A nanobody against a (2Fe-2S)-binding protein, one mutation at a time

We begin with this nanobody: EVQLVESGGGVVQPGGSLRLSCAASGFTIGDYAMYWYRQAAGIERELIASISSDGRLLYVDSVKGRFTISRDNSENTMYLQMNSLRAEDTGLYYCAKVYSKYDPRTGNFTARFDVWGQGTLVTVSS

It sits against the strands of its target, a (2Fe-2S)-binding protein from Pseudomonadota, or possibly one domain of it: MTKRTIVLMALAEVPVDRGRQCKVEGLDLALFRIGDAAYAIADSCPHQGASLANGKLQGALVSCPAHGLKFDVRTGCSSVSAELRTGNYPVRVIDGQIVLDIEEPQPQGVKEC

Backbone model:
């Protein structure tokens, strides 16, 4: 099993009121910052594929720019439906920089939204 | 042909020092983010240090203050200076070239691993 850690960007480069698009090893991610923490979810809204990184972030919820559906950026879960979700990906902050650990490129589904 | 060749590994006593080299061919080392990883027996490969194309450094906590990453563009070589070595630093050390690109018009960031070296062995023992 090969774990690979890749440096994405400085935490300070992530906006406070929206996300930042990031394509890593074929994954399309939306990065978000809440305080000193970073979060990553799959960028595509599951309804019609709109970019969640371009949505407005208020607290932990990002609004899909196409339909206004809200997703918790910490989990990828919809605020209104356990069945509507996007993948989430663990990231860490090291030396003020966001890093992603990759074993294989795939979205992480939360079974218990 | 794009290659990375690590060298400088060896056997050293605790508290000792080694300098690893990662010689690049087929590309200009200063144009890319470059990483050092290590792998102890039976453990997953772990990132220990990186240097971005614009010189931004990252060290994981276990090596910070003891290891220094650098590069010499005239030799097309990246280095890892390892001081105050401990038994837990024993392992196979790899360098890697990472493609990364930021598009200022879209704000999009893209990154992927491109090339790995074959590794150089470091053994820290009495």
């Amino acid at each position: 099993m090969t774990k690979r850690t890749i440096v994405l960007m400085a935490l300070a480069e992530v906006p406070v009121d929206r996300g930042r698009q990031c394509k890593v090893e074929g994954l399309d991610l939306a990065l978000f910052r809440i305080g000193d923490a970073a979060y990553a979810i799959a960028d595509s809204c599951p309804h019609q594929g709109a970019s969640l990184a371009n949505g407005k972030l208020q607290g932990a919820l990002v609004s899909c720019p196409a339909h206004g559906l809200k997703f918790d950026v910490r989990t990828g879960c919809s605020s209104v439906s356990a069945e509507l979700r996007t993948g989430n990906y663990p990231v860490r902050v090291i030396d003020g920089q966001i890093v992603l650990d990759i074993e294989e490129p795939q979205p992480q589904g939360v079974k218990e939204c | 042909e794009v290659q990375l060749v690590e060298s400088g590994g060896g056997v050293v006593q605790p508290g000792g020092s080694l300098r690893l080299s990662c010689a690049a061919s087929g590309f200009t080392i200063g144009d890319y983010a470059m990483y050092w990883y290590r792998q102890a027996a039976g453990i997953e490969r772990e990132l220990i240090a990186s240097i971005s194309s614009d010189g931004r450094l990252l060290y994981v906590d276990s090596v910070k203050g003891r290891f220094t990453i650098s590069r010499d563009n005239s030799e097309n070589t990246m280095y890892l200076q390892m001081n105050s070595l401990r038994a837990e630093d024993t392992g196979l050390y790899y360098c890697a070239k990472v493609y990364s690109k930021y598009d200022p018009r879209t704000g999009n960031f893209t990154a992927r691993f491109d090339v790995w070296g074959q590794g150089t062995l470091v053994t820290v023992s009495s």

Every structure and binding outcome here is a computed prediction, and none comes from an assay. Residues are numbered sequentially along each chain, not by an antibody scheme.

In the binder's CDR3 loop, Phe109 and Ala111 pair backbone to backbone with target Gln21, Lys23 and Glu25, and Phe109 lies against target Leu8, Met9 and Cys22. Binder Tyr35, Val98, Ala111 and Phe113 gather around target Ile6. In CDR2, Leu58 meets target Val7, Ile94 and Gln97. Salt bridges join binder Arg56 to target Glu13, and binder Lys64 to target Asp95. This design is our first running best, and each step makes one mutation in whichever design holds that place.

1. We start in CDR3 with R112T, replacing an arginine that rests against target Glu25. When it is introduced, predicted binding declines sharply. The variant cannot be placed reliably on the target, so we have no new contacts to read. Perhaps a long, positive side chain suits the acidic neighbor in a way that short, branched threonine cannot. We keep arginine.

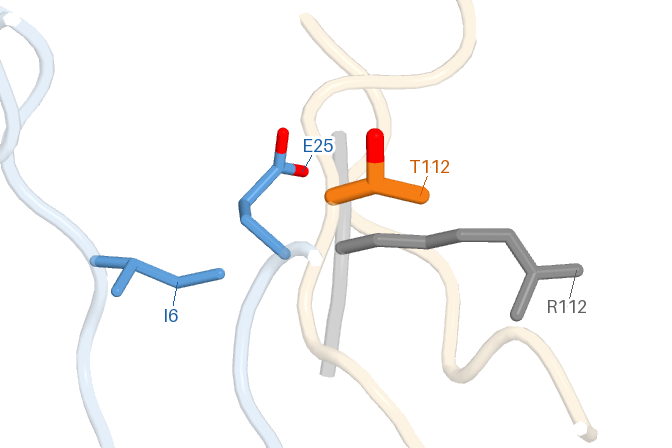
R112T laid onto the earlier design's pose, with the old side chain gray, the new one orange, and target Ile6 and Glu25 blue. Only one of the repeated predictions is pictured each time, with dashes for its possible hydrogen bonds; a bond that most other predictions lack is treated as absent in the text.

2. G107E adds a side chain to CDR3 where glycine only grazes target Arg20 and Gln21. Carrying it, the binder is predicted to interact more strongly than the running best. The glutamate forms a salt bridge with target Arg18. Elsewhere, binder Tyr102 meets target Arg20 and binder Glu44 meets target Met1, while binder Leu58 leaves target Val7. The new charge pair is the likeliest reason for the gain, and we carry G107E forward.

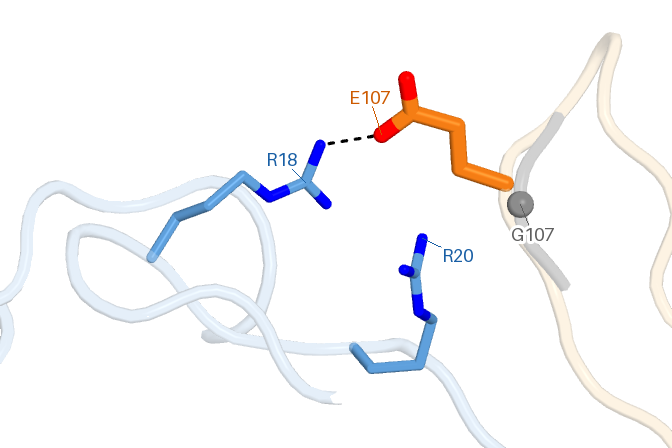
G107E with target Arg18 and Arg20.

3. Now take F113D. This CDR3 phenylalanine leans on target Arg4 and Ile6, and its backbone hydrogen-bonds to target Glu25. The variant is expected to bind far worse, and no dependable arrangement of the complex emerges. A negative charge is plausibly unwelcome between a hydrocarbon side chain and a glutamate, so we set it aside.

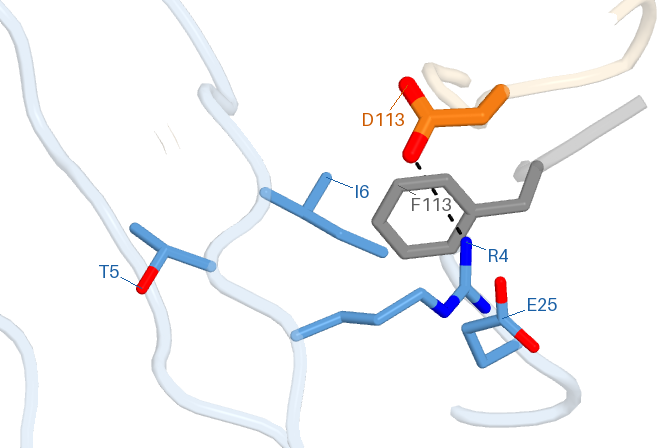
F113D with target Arg4, Thr5, Ile6 and Glu25.

4. A111M lengthens a CDR3 residue whose backbone pairs with target Lys23 and Glu25. The prediction classes this mutant as affinity-reducing. The pairing survives and methionine reaches target Leu8, but among other shifts, binder Tyr102 loses its contact and hydrogen bond with target Arg20. Making room for the larger side chain may displace the loop. Alanine stays.

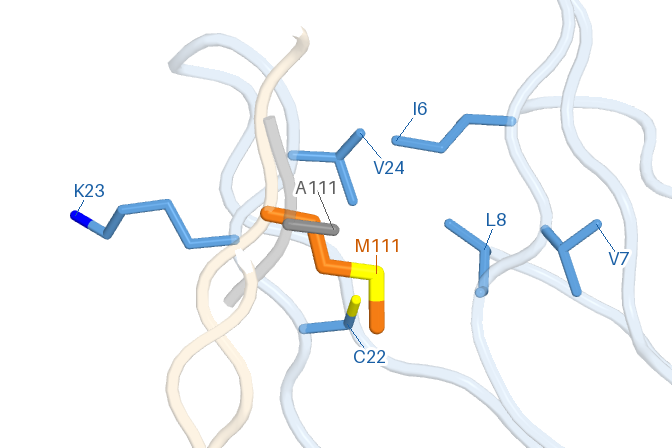
A111M with target Ile6, Val7, Leu8, Cys22, Lys23 and Val24.

5. F113Y adds a hydroxyl to the binder ring that lies against target Arg4 and Ile6. With this in the running best, computed binding falls steeply, and the variant's position on the target becomes uncertain. The site may lack room for a longer ring with a polar tip. We do not keep it.

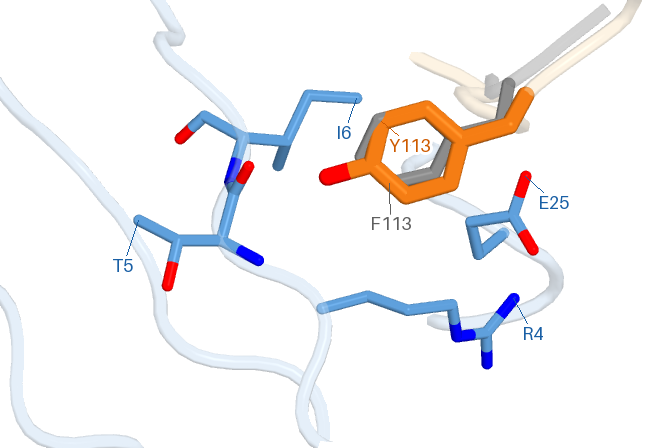
F113Y laid onto the earlier design's pose, with target Arg4, Thr5, Ile6 and Glu25.

6. Near the start of CDR3, V98Y replaces a valine in contact with target Ile6. Carrying tyrosine, the binder forms a much weaker predicted interaction than the running best. There is no trustworthy structure to inspect, but crowding is a reasonable guess, since other binder side chains already surround that isoleucine. Valine remains.

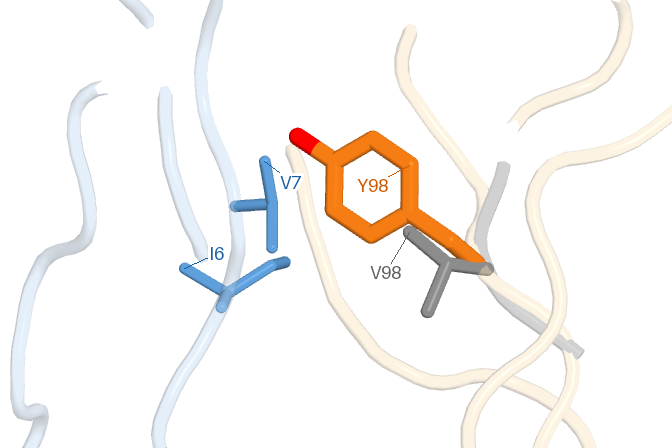
V98Y laid onto the earlier design's pose, with target Ile6 and Val7.

7. T110Q changes a CDR3 threonine that just brushes target Lys23. The variant is predicted to bind about equally well. Glutamine makes the same glancing contact, and binder Glu44 parts from target Met1. This side chain seems to contribute little in either form, and the running best stands.

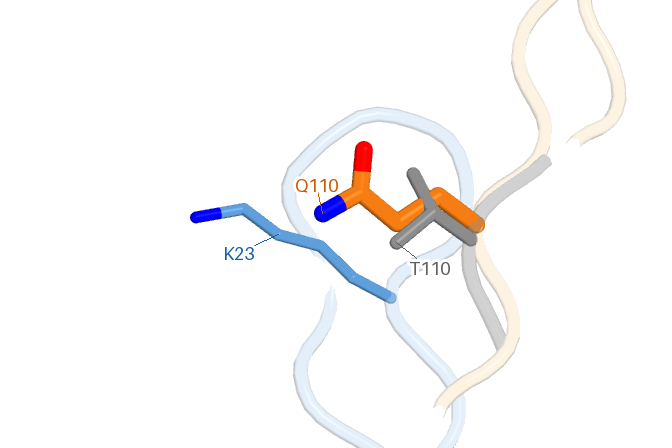
T110Q with target Lys23.

8. Let us move to CDR2, where L58V shortens a leucine touching target Ile94 and Gln97. This mutation comes out as lowering predicted affinity. Valine keeps both contacts and adds target Val7. Binder Glu44 gains a salt bridge to target Lys3, and binder Arg56 a hydrogen bond to target Gln97, but binder Leu57 loses its backbone bond to that glutamine. The shorter side chain may seat CDR2 less well despite the added contacts. We keep leucine.

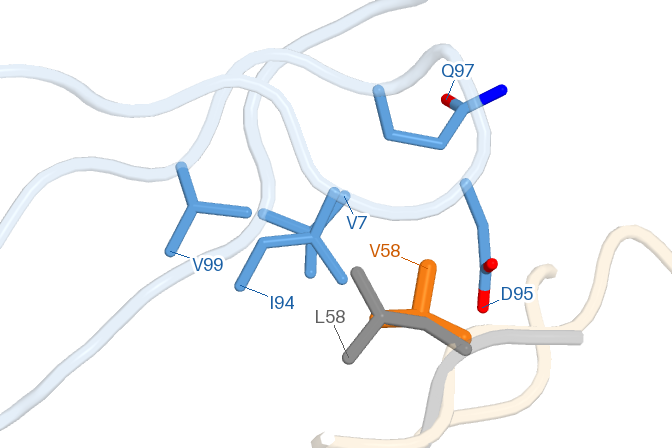
L58V with target Val7, Ile94, Asp95, Gln97 and Val99.

9. R112I puts a hydrophobic residue in place of the binder arginine beside target Glu25. When it enters the running best, modelled binding drops a long way, leaving no reliable placement. Threonine and isoleucine both remove the charge and both branch close to the backbone, so either feature could be responsible. Arginine stays.

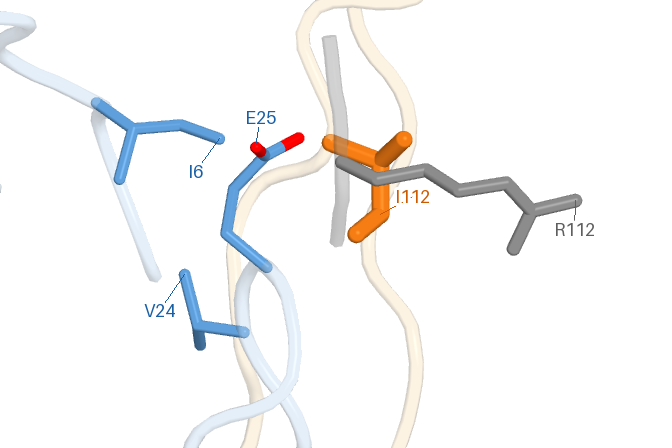
R112I laid onto the earlier design's pose, with target Ile6, Val24 and Glu25.

10. N108S trims a CDR3 asparagine that sits against target Gln21. With serine, the binder's predicted interaction is stronger than that of the running best. Serine touches the same glutamine and no other contact changes, so the contacts do not explain the gain. We carry N108S forward alongside G107E.

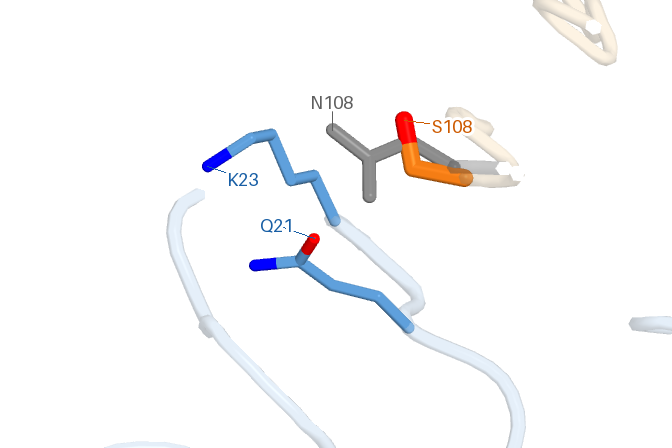
N108S with target Gln21 and Lys23.

11. At the same position, S108D exchanges that serine, resting on target Gln21, for aspartate. The variant is expected to bind worse. Aspartate only skims target Gln21 and Lys23, forming no salt bridge with the lysine. Binder Ala111 and Arg112 pick up target Ile6 and Glu25 respectively, while binder Tyr102 loses its packing against target Arg20. A charge that sheds water without gaining a partner may be the cost. The serine design remains the running best.

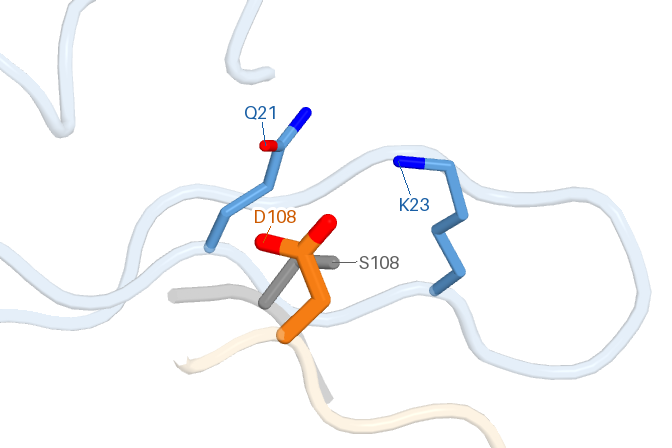
S108D with target Gln21 and Lys23.

12. F113T replaces the binder ring touching target Arg4 and Ile6 with a small, branched alcohol. The prediction here is affinity-neutral. Threonine gives up both contacts, keeps the backbone bond to target Glu25 and adds a side-chain hydrogen bond to it, while binder Ala111 closes in on target Ile6. Gains and losses apparently cancel, and we leave the running best as it is.

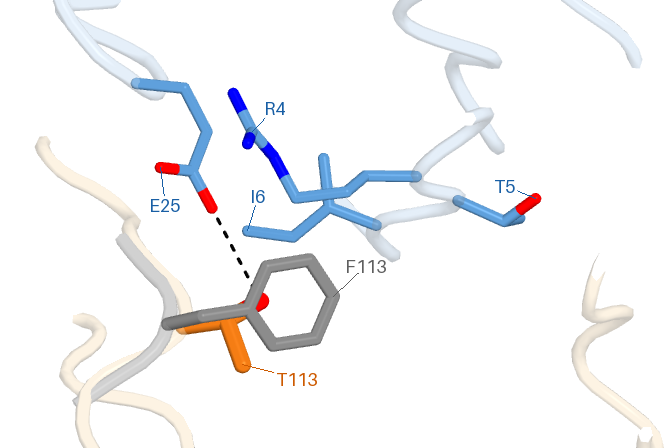
F113T with target Arg4, Thr5, Ile6 and Glu25.

13. In CDR1, Y35F removes the hydroxyl from a tyrosine that lies on target Ile6 and Val7 and hydrogen-bonds to the backbone of the latter. When we introduce it, predicted binding declines greatly, and the complex has no well-defined arrangement. Because the ring is unchanged, the missing hydrogen bond is the natural suspect. Tyrosine stays.

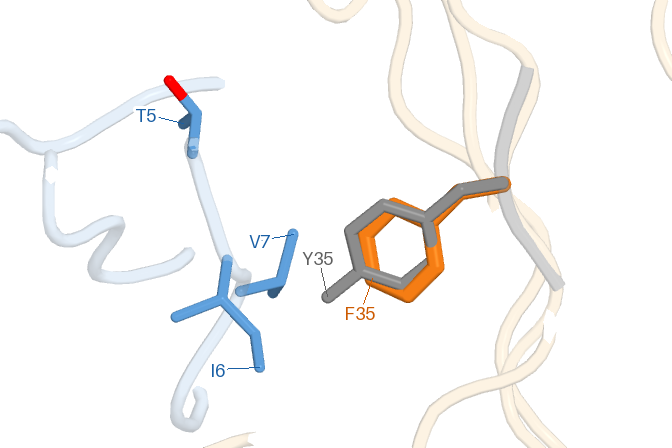
Y35F laid onto the earlier design's pose, with target Thr5, Ile6 and Val7.

14. Y59R alters a CDR2 residue whose backbone hydrogen-bonds to target Asp95. Carrying arginine, the binder forms a computed interaction that roughly matches the running best. The bond persists, and no salt bridge appears. A contact made through the backbone probably cares little about this swap, and we do not adopt it.

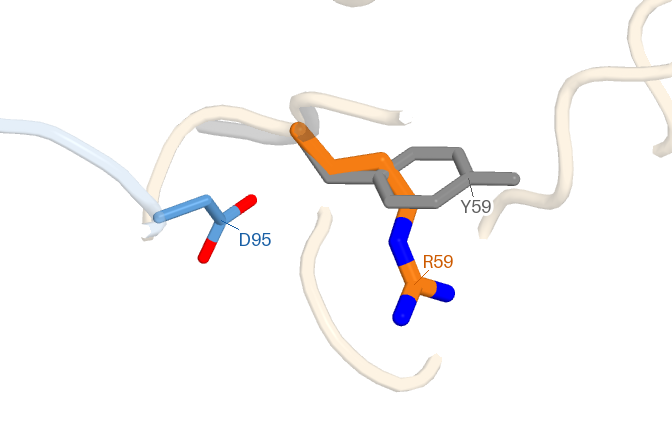
Y59R with target Asp95.

15. F113I trades the binder's aromatic contact with target Arg4 and Ile6 for a branched aliphatic side chain. The variant is predicted to bind better. Isoleucine retains both contacts and the backbone bond to target Glu25, so the contacts alone do not say why. A compact hydrophobic shape may simply fit more comfortably than a ring. F113I joins the running best.

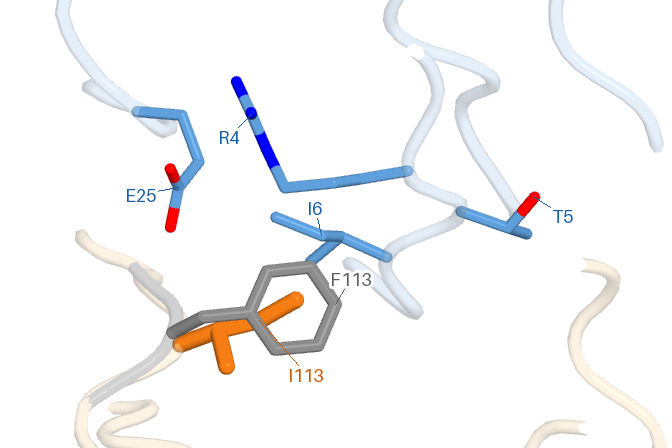
F113I with target Arg4, Thr5, Ile6 and Glu25.

16. S108I places a larger, nonpolar residue where the binder's serine meets target Gln21. This mutant is classed as enhancing predicted affinity. Isoleucine lies against both target Gln21 and Lys23. Those residues have polar tips but hydrocarbon stems, and the stems likely offer a surface for it to cover. We carry it forward.

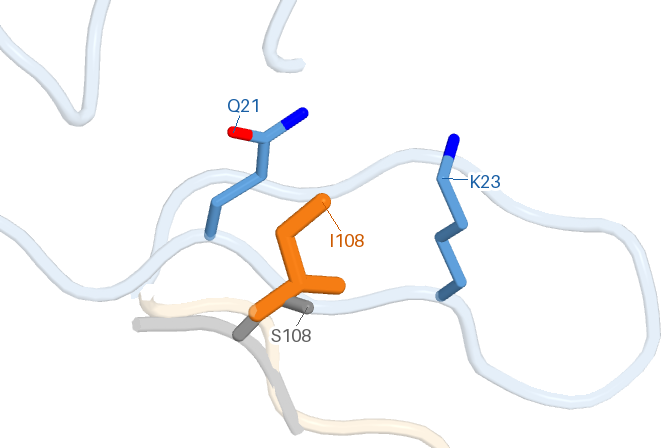
S108I with target Gln21 and Lys23.

17. I113N puts an amide in place of the binder isoleucine, which now touches target Ile6 and bonds through its backbone to target Glu25. When it is introduced, modelled binding declines. Both contacts remain, so the difference may lie in their quality, with a polar amide making a poorer partner for target Ile6. We keep isoleucine.

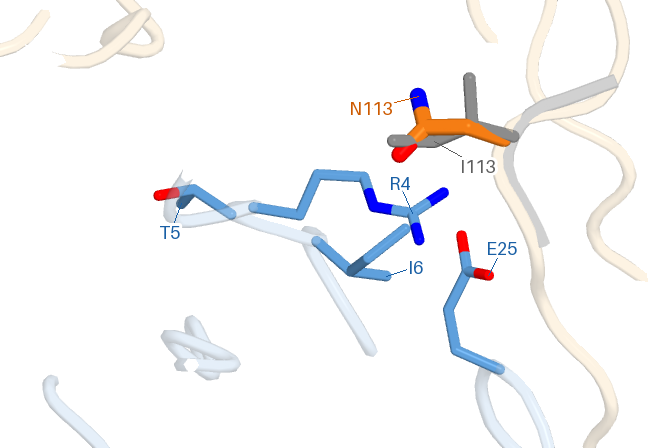
I113N with target Arg4, Thr5, Ile6 and Glu25.

The best design overall is the one from step 16: EVQLVESGGGVVQPGGSLRLSCAASGFTIGDYAMYWYRQAAGIERELIASISSDGRLLYVDSVKGRFTISRDNSENTMYLQMNSLRAEDTGLYYCAKVYSKYDPRTEIFTARIDVWGQGTLVTVSS

Relative to the start, it carries G107E, N108I (by way of serine) and F113I. It is predicted to bind far better, and its interface is modelled with confidence.

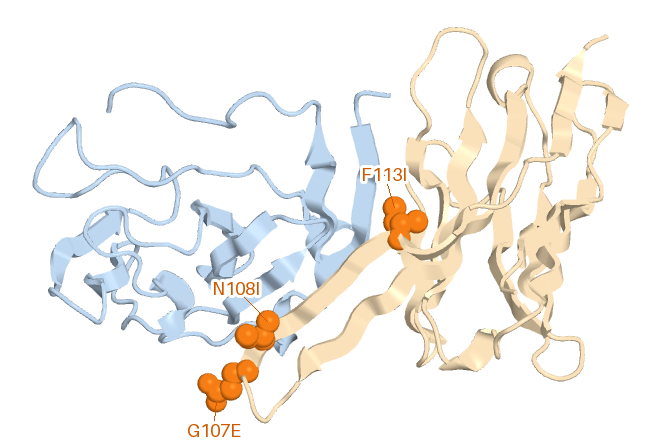
The whole final complex, with the target pale blue, the binder pale orange, and side chains that differ from the start as orange spheres.

So what does this target want from a binder? The predictions favor a CDR3 that pairs its backbone with target Gln21, Lys23 and Glu25. Along that loop, they favor glutamate at binder position 107 to meet target Arg18, and isoleucine at 108 to cover target Gln21 and Lys23. Around target Ile6, they favor a close fit from the binder: Tyr35 with its hydroxyl, a small Val98, and a compact hydrophobic residue at 113. They also favor keeping binder Leu58, Ala111 and Arg112, although the arginine shows no direct contact in the final model. Binder Phe109 and the salt bridges from binder Arg56 and Lys64 are present at both start and finish, but no step tests them.

The binder swaps tried at 59 and 110 make little predicted difference. What the predictions discourage is added bulk at 98 or 111, aspartate at 108, valine at 58, threonine or isoleucine at 112, aspartate, asparagine or tyrosine at 113, and loss of the hydroxyl that ties binder Tyr35 to the target's backbone.